User: How can a small protein grip a patch of β-sheet and loops where acidic side chains lie among a few greasy and basic ones? The target is an Imm50 family immunity protein from an unclassified Clostridium, and the binder is a 66-residue minibinder.

Target sequence: MFTWYDCLDNNKFLITLYNSVPMLGEVQITKLAISDSGNRITIAFKMPFYPESPPKKWKERNYNSAMLELDFFAISMLNINANTNYYIGNIEIKRTENQLIDITISGNINVQFQAESGLIQSVEGYILRSE

Starting binder: MSADMSKIESAMRYFFKEGKFPDRLLERLGVEIVKVESPTTVYFRYEGQLYRAYLDEDGEFQIEPV

The two are predicted to dock like this:
Amino acid sequence: MFTWYDCLDNNKFLITLYNSVPMLGEVQITKLAISDSGNRITIAFKMPFYPESPPKKWKERNYNSAMLELDFFAISMLNINANTNYYIGNIEIKRTENQLIDITISGNINVQFQAESGLIQSVEGYILRSE
Amino acid sequence: MSADMSKIESAMRYFFKEGKFPDRLLERLGVEIVKVESPTTVYFRYEGQLYRAYLDEDGEFQIEPV
């Protein structure tokens, strides 16, 4: 079975955090950035739930949430459509037959692009405060 | 600059900023990292030619054959 993180570089730390890394359903997207003259896209989002096996330092800091930042390189076929702010969507990341990466976000924001590679730039704990 | 060289430049700039190589991109391009001399100087081979990517004294990005 193919999982969304298998085609991304630097994924080992993420795998240690969860019994099974969750699918990215209805996640809050906190950053969508186009940079490097359109050759790089950055997506940051809140994980659906806090890791079952967090690092000791995260426990010491009373973190209750995790955020990922992904960077994708050599972008093509970029489409973005959004009618609102406060983005929530389903993120799908999969390898194509041509060994490219297809990225789609489906929700109140719709994003579609291909990349030649992607990596997990960071996996960071934080405190999500309830009001 | 060729399409490949533009992607190579993007990868090297990313390394100088983030300290990480987009390894799969470099593999697809046939780029071999020969030496990381410093956080801002990298030697790589592409199509048989040795190149140096670096930030110069003014902080400007450079790629040149060696």

Advisor: It has to cover the nonpolar spots while finding partners for the charges it shields from water. The starting design approaches with its first two helices and the loop between them. Every structure and binding outcome here comes from prediction, with nothing measured.

User: What happens with Y14H and D23N in the binder?

Advisor: Tyr14, on the first helix, lies against target Arg40, Asp71, Phe73 and Leu119, hydrogen-bonding to Asp71. Asp23, on the second, bonds through its backbone to target Asp9, despite their like charges. The modelled interface deteriorates sharply, and the binder has no reliable placement. Either replacement could be responsible, so the start remains the working design.

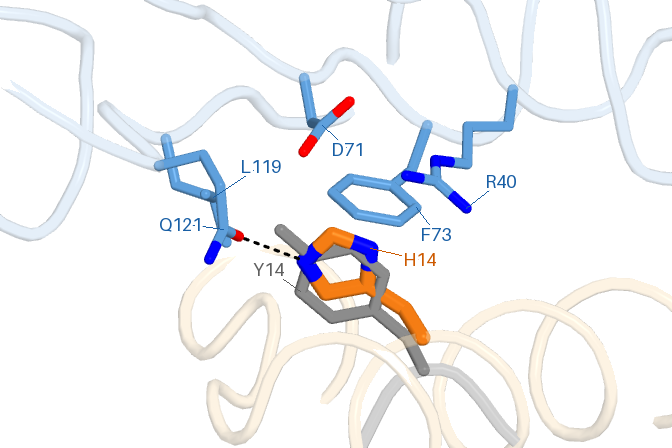
Y14H near target Arg40, Asp71 and Phe73, with the old side chain gray, the new one orange and target residues blue. Each close-up shows one of several predicted models, with close polar atoms joined by dashes; the description keeps to bonds found in a majority of the models.

User: And Y14R with E18L?

Advisor: Besides Tyr14, this changes Glu18, a first-helix residue that hydrogen-bonds to target Gln121. The variant is a much poorer predicted binder, with no dependable pose. Arginine would bring positive charge near target Arg40, and leucine's side chain cannot hydrogen-bond, so both are plausible liabilities.

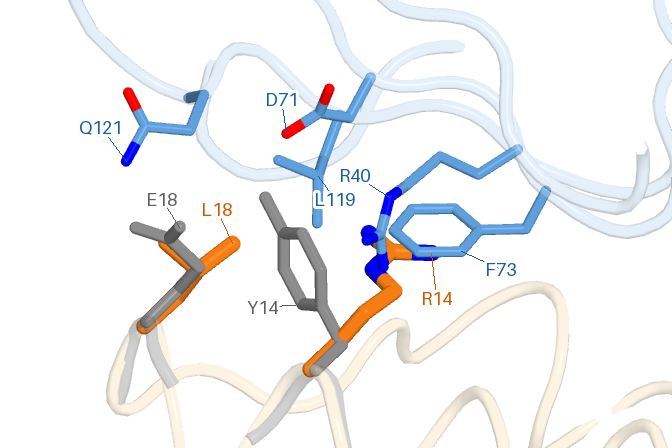
Y14R and E18L, overlaid on the earlier pose, near target Arg40, Asp71 and Gln121.

User: What about Y14H, E18K and K20M?

Advisor: Lys20, in the binder's connecting loop, hydrogen-bonds to the backbone of target Gln121, so all three original residues touch the same stretch of sheet. The combination is predicted to be harmful. Its placement is uncertain, which leaves no contacts to explain the loss.

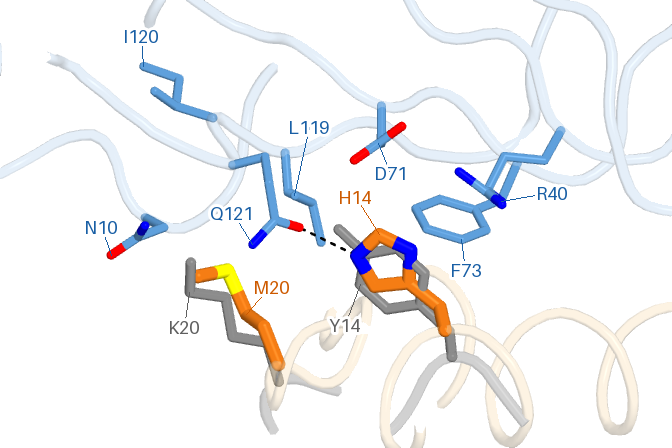
Y14H and K20M beside target Asp71, Phe73, Leu119 and Gln121.

User: How do K17E, K20M and D23N fare?

Advisor: Lys17, on the first helix, sits near the similarly charged target Arg40. Lys20 and Asp23 contact target Gln121 and Asp9, respectively. The modelled interface improves, and this becomes the working design. Glu17 forms a salt bridge with Arg40, Met20 rests on target Leu119 and Gln121, and Asn23 keeps the backbone bond to Asp9. Relieving two charge repulsions probably helps, though the credit belongs to the set.

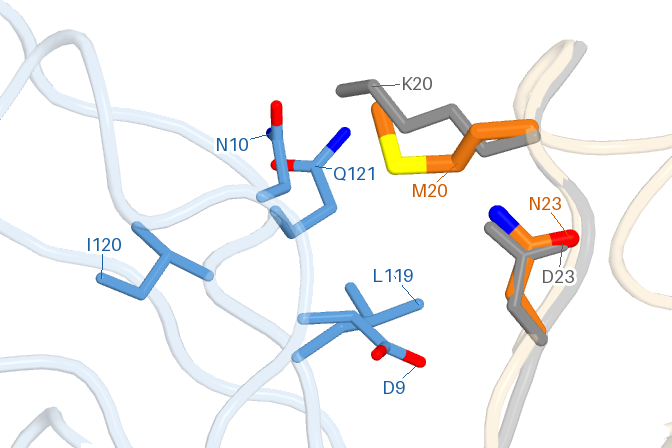
K20M and D23N with target Asp9, Leu119 and Gln121.

User: Suppose that design takes S10K, E18Q and R24Y?

Advisor: Ser10, on the first helix, hydrogen-bonds to target Asp36, and Glu18 to target Gln121. Arg24, on the second helix, bonds to the backbone of target Asp6 and Cys7 and forms a salt bridge with Asp9, although target Arg95 is close. The variant is far inferior by the score and finds no trustworthy pose. Tyrosine cannot reproduce arginine's charged network, which may be part of the reason.

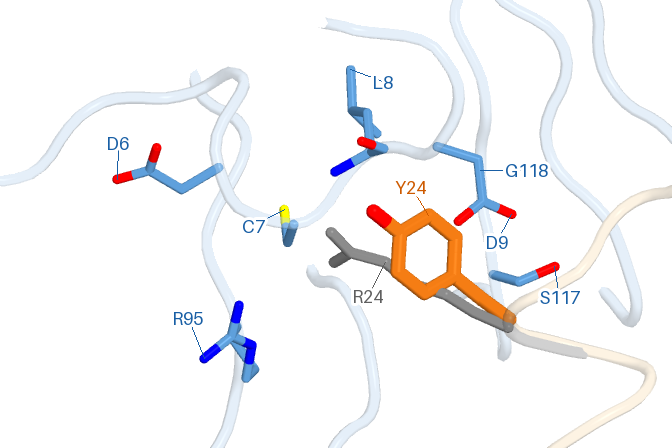
R24Y, superimposed on the earlier pose, near target Asp6, Cys7 and Asp9.

User: What do E17Y, P22D and R28K do?

Advisor: Glu17 pairs with target Arg40, and the loop's Pro22 leans on target Phe73. Arg28, on the second helix, pairs with target Glu116 and bonds to the backbone of target Gln99. Together the replacements are predicted to be very harmful, leaving the pose unresolved. Losing a salt bridge and putting a carboxylate against an aromatic ring could both cost something.

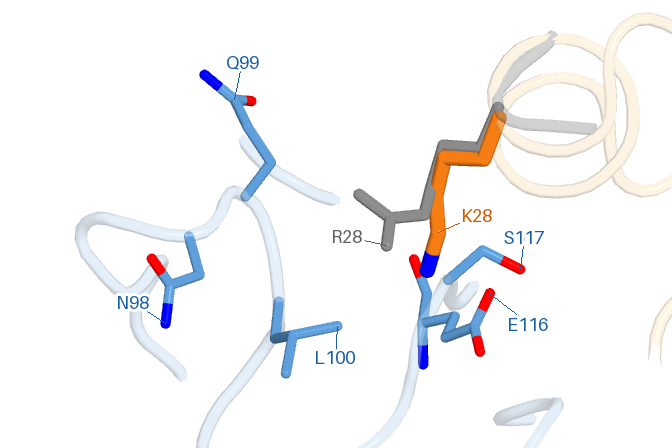
R28K, laid onto the earlier pose, beside target Gln99 and Glu116.

User: And S10N, Y14L and F21M?

Advisor: Ser10 bonds to target Asp36, Tyr14 covers the patch around target Asp71 and Phe73, and the loop's Phe21 only grazes target Leu119. The modelled interface deteriorates badly, with no convincing arrangement. Leucine offers neither a ring nor a hydrogen-bonding group, a possible cause that the other replacements prevent us from isolating.

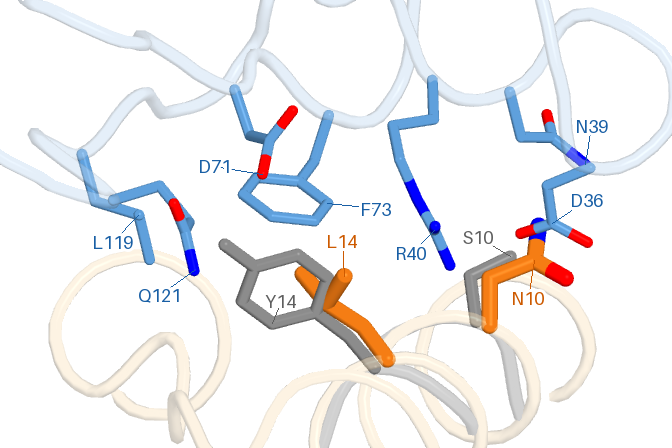
Y14L and S10N, overlaid on the earlier pose, near target Asp36, Asp71 and Phe73.

User: How about Y14I with M20R?

Advisor: Tyr14 and Met20 both touch target Leu119, with Met20 also reaching target Gln121. This is a far poorer predicted binder whose position cannot be pinned down. Branched isoleucine may fit badly where a flat ring lay, and arginine puts charge on a partly nonpolar spot.

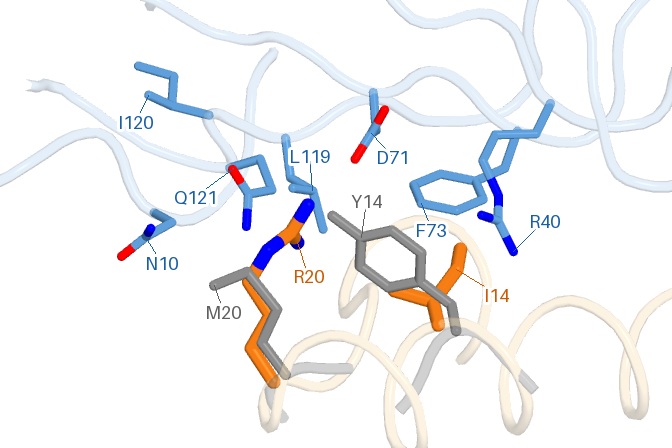
Y14I and M20R, superimposed on the earlier pose, near target Phe73, Leu119 and Gln121.

User: What comes of A3P, Y14H and E18K?

Advisor: Ala3, early in the first helix, has no lasting target contact. Tyr14 bonds to target Asp71, and Glu18 to target Gln121. The set is predicted to be harmless but brings no clear gain, so it is not kept. Pro3 stays clear of the target. His14 bonds to target Arg40 and Gln121 while touching Asp71 and Phe73, and Lys18 forms salt bridges with target Glu69 and Asp71. These gains may be offset by binder Glu17 nearing target Asp36 and binder Arg28 losing its packing on target Glu116.

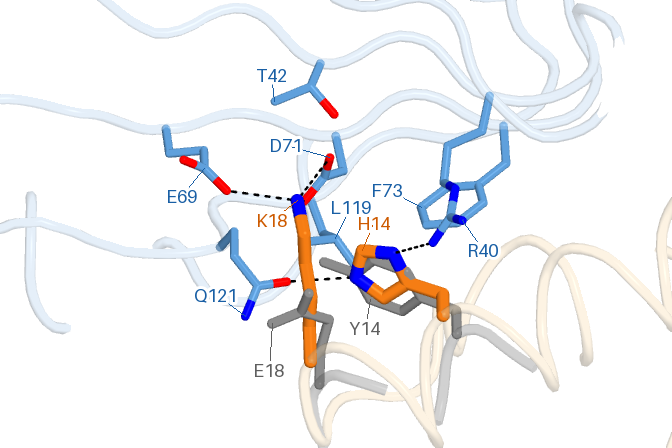
Y14H and E18K among target Arg40, Glu69, Asp71 and Gln121.

User: What about R24Y and L25R, both on the second helix?

Advisor: Arg24 engages the target loop from Asp6 to Asp9, while Leu25 brushes target Phe73, Ala74, Glu116 and Ser117. The pair is predicted to be highly harmful, and no reliable pose emerges. Both variants with Tyr24 fare badly, suggesting that the arginine matters, though neither changes it alone.

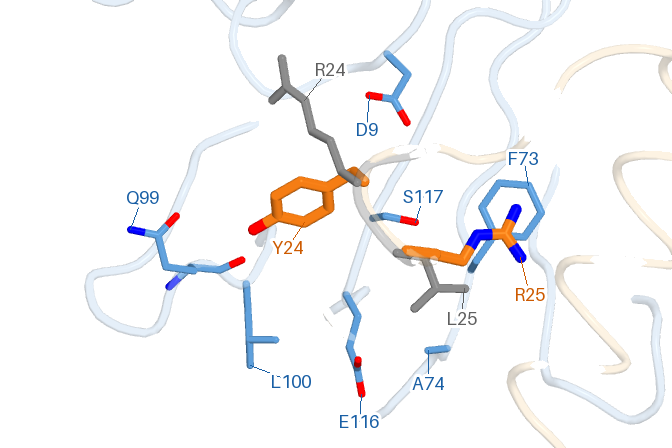
R24Y and L25R, laid onto the earlier pose, near target Asp9, Phe73 and Glu116.

User: And S6V with E18K?

Advisor: Ser6, on the first helix, hardly reaches target Asn39, and Glu18 bonds to target Gln121. The variant is superior by the score and becomes the working design. Val6 and Lys18 only skim those same partners, while binder Met20 trades target Leu119 for target Asn10. These contacts do not explain the gain, though removing negative charge near target Glu69 may contribute.

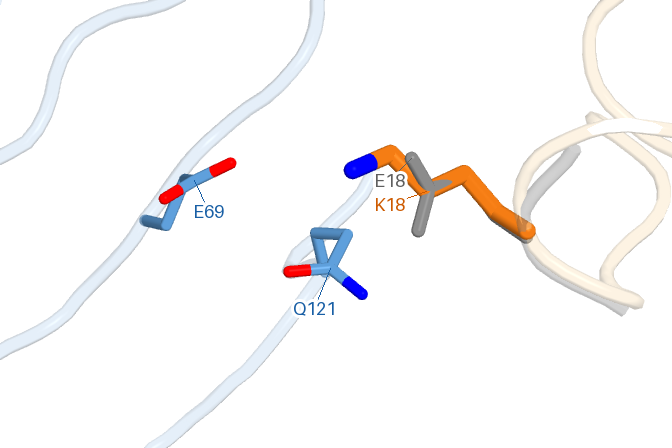
E18K beside target Glu69 and Gln121.

User: How does this design respond to Y14H and E47Q?

Advisor: Tyr14 still bonds to target Asp71, and Glu47 is in a binder loop without steady target contact. The modelled interface neither improves nor deteriorates appreciably, so the working design stands. Gln47 gains no partner. His14 bonds to target Arg40 and Gln121, and binder Lys18 now reaches target Glu69 and Asp71, perhaps because the smaller ring leaves room. Binder Glu17 again approaches target Asp36, a possible counterweight.

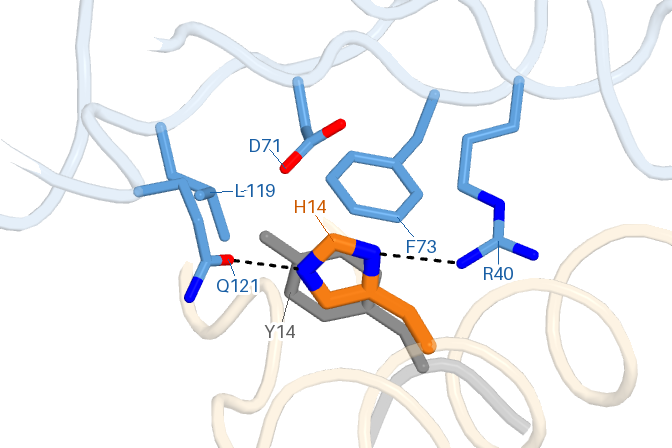
Y14H with target Arg40, Asp71, Phe73 and Gln121.

User: What about M1Q, V6E and M20L?

Advisor: Met1, at the binder's tip, has no persistent contact, Val6 grazes target Asn39, and Met20 lies on target Asn10 and Gln121. The replacements are predicted to be harmless, without enough benefit to be kept. Gln1 and Glu6 stay free of the target, and Leu20 settles on target Leu119. Position 20 seems to accept either nonpolar side chain.

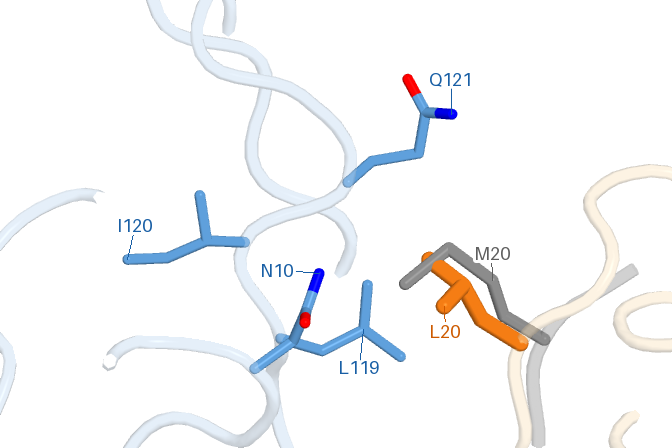
M20L near target Asn10, Leu119 and Gln121.

User: And M1Q, Y14H and I63T?

Advisor: Tyr14 occupies its usual patch around target Asp71, while neither Met1 nor Ile63, on the binder's fourth strand, holds a target contact. The result is a better predicted binder and the new working design. His14 bonds to target Arg40 and Gln121 and packs against Asp71 and Phe73. Salt bridges join binder Lys18 to target Glu69 and Asp71, and binder Arg13 to target Asp36. That last pairing may distinguish this from the earlier histidine variants, but Gln1 and Thr63 touch nothing on the target, so their part is unexplained.

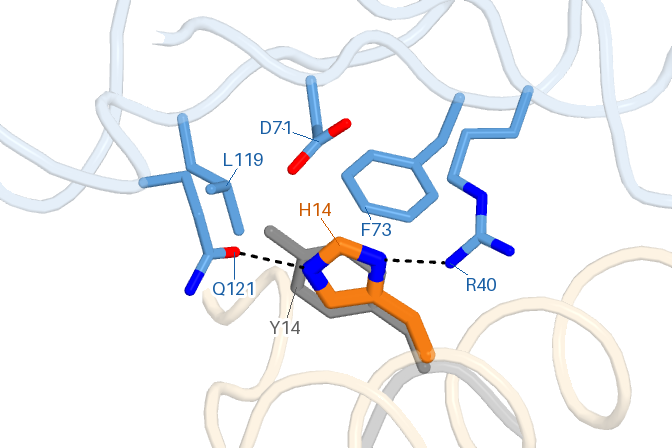
Y14H beside target Arg40, Asp71, Phe73 and Gln121.

User: What happens with K18M and L25M?

Advisor: Lys18 bridges target Glu69 and Asp71 and touches Gln121, while Leu25 lightly meets target Phe73, Glu116 and Ser117. The modelled interface deteriorates greatly. Met18 keeps the Gln121 contacts, Met25 packs against Phe73 and Ser117, and binder His14 gains a bond to Asp71. Both lysine salt bridges vanish, however, which is the likeliest cause.

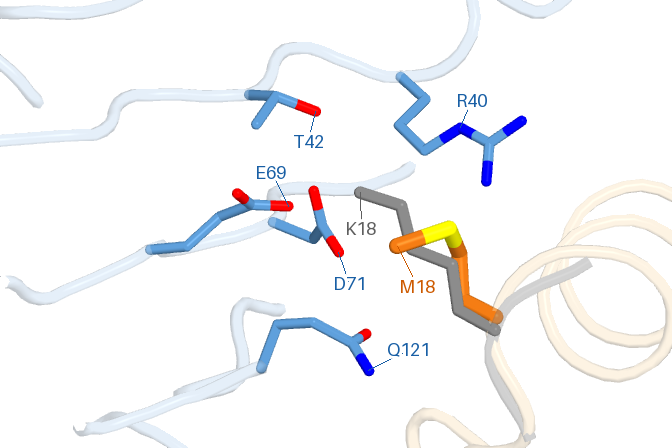
K18M near target Glu69, Asp71 and Gln121.

User: How about D4E and V66A?

Advisor: Neither Asp4, on the first helix, nor Val66, at the binder's tail, contacts the target consistently. The variant is about level by the score and is not carried forward. Glu4 and Ala66 also lack partners, which presumably explains the indifference.

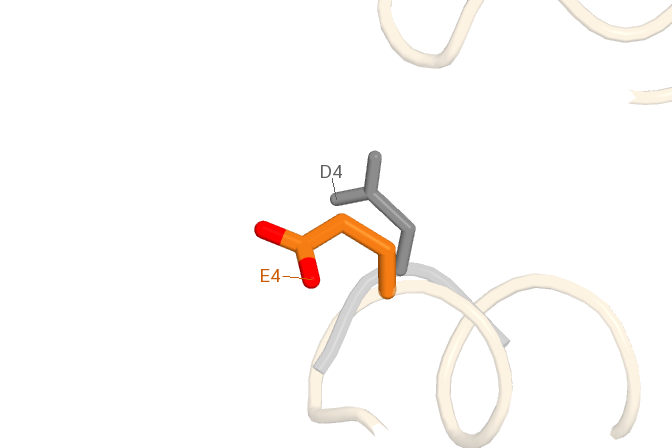
D4E, with no target residue close enough to be drawn.

User: And K7R, S10T and K18Y?

Advisor: All three are on the first helix. Lys7 touches target Ala74 and pairs with Glu116, Ser10 bonds to target Asp36, and Lys18 bridges target Glu69 and Asp71. The variant is a much poorer predicted binder, without a credible pose. Losing the charge at 18 is again a suspect, though the two conservative replacements could also disturb the fit.

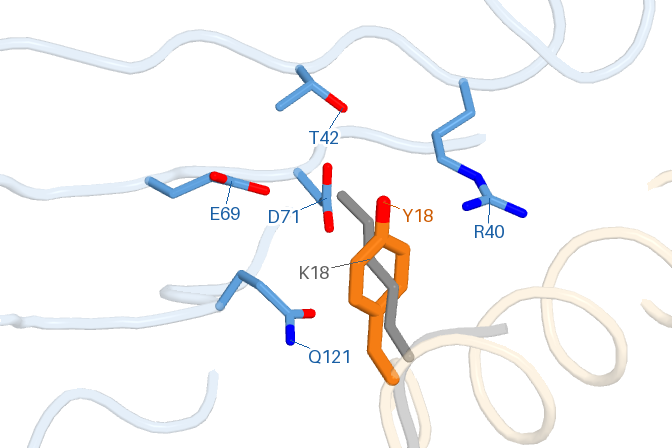
K18Y, overlaid on the earlier pose, near target Glu69, Asp71 and Gln121.

User: Which design comes out best overall?

Advisor: The one carrying M1Q, S6V, Y14H, K17E, E18K, K20M, D23N and I63T. It is a far better predicted binder than the start, with a confidently modelled interface.

Final binder: QSADMVKIESAMRHFFEKGMFPNRLLERLGVEIVKVESPTTVYFRYEGQLYRAYLDEDGEFQTEPV

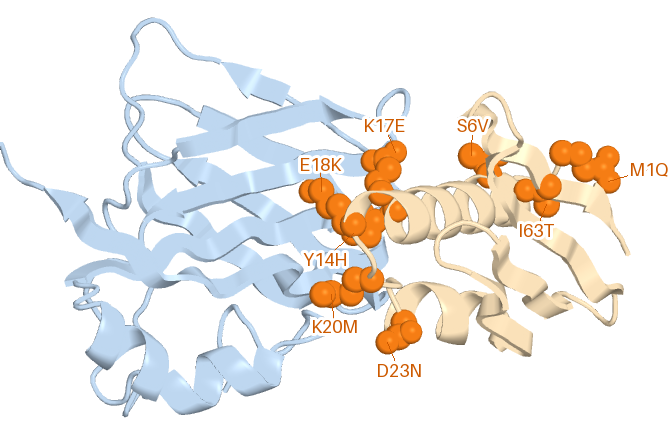
The whole final complex, with the target pale blue, the binder pale orange and side chains that differ from the start as orange spheres.

User: What does this target want from a binder?

Advisor: The predictions favor charges matched locally around a ring. On the binder's first helix, Lys7 meets target Glu116, small polar Ser10 and basic Arg13 meet target Asp36, acidic Glu17 meets target Arg40, and Lys18 meets target Glu69 and Asp71. Position 14 suits a hydrogen-bonding ring over target Phe73. That can be tyrosine or histidine, but histidine holds a pose only in variants that also have Glu17 and Lys18.

In the binder's loop, the models favor methionine or leucine at 20, near target Leu119, and retain Pro22 against Phe73. On the second helix, neutral Asn23 and basic Arg24 engage target Asp9, while Arg28 pairs with Glu116.

The predictions argue against like charges facing each other, aliphatic residues or arginine at 14, tyrosine at 24, and removing the charge at 18 once it bridges both acids. Each warning rests on combined replacements, so the overall pattern is firmer than any single residue's share.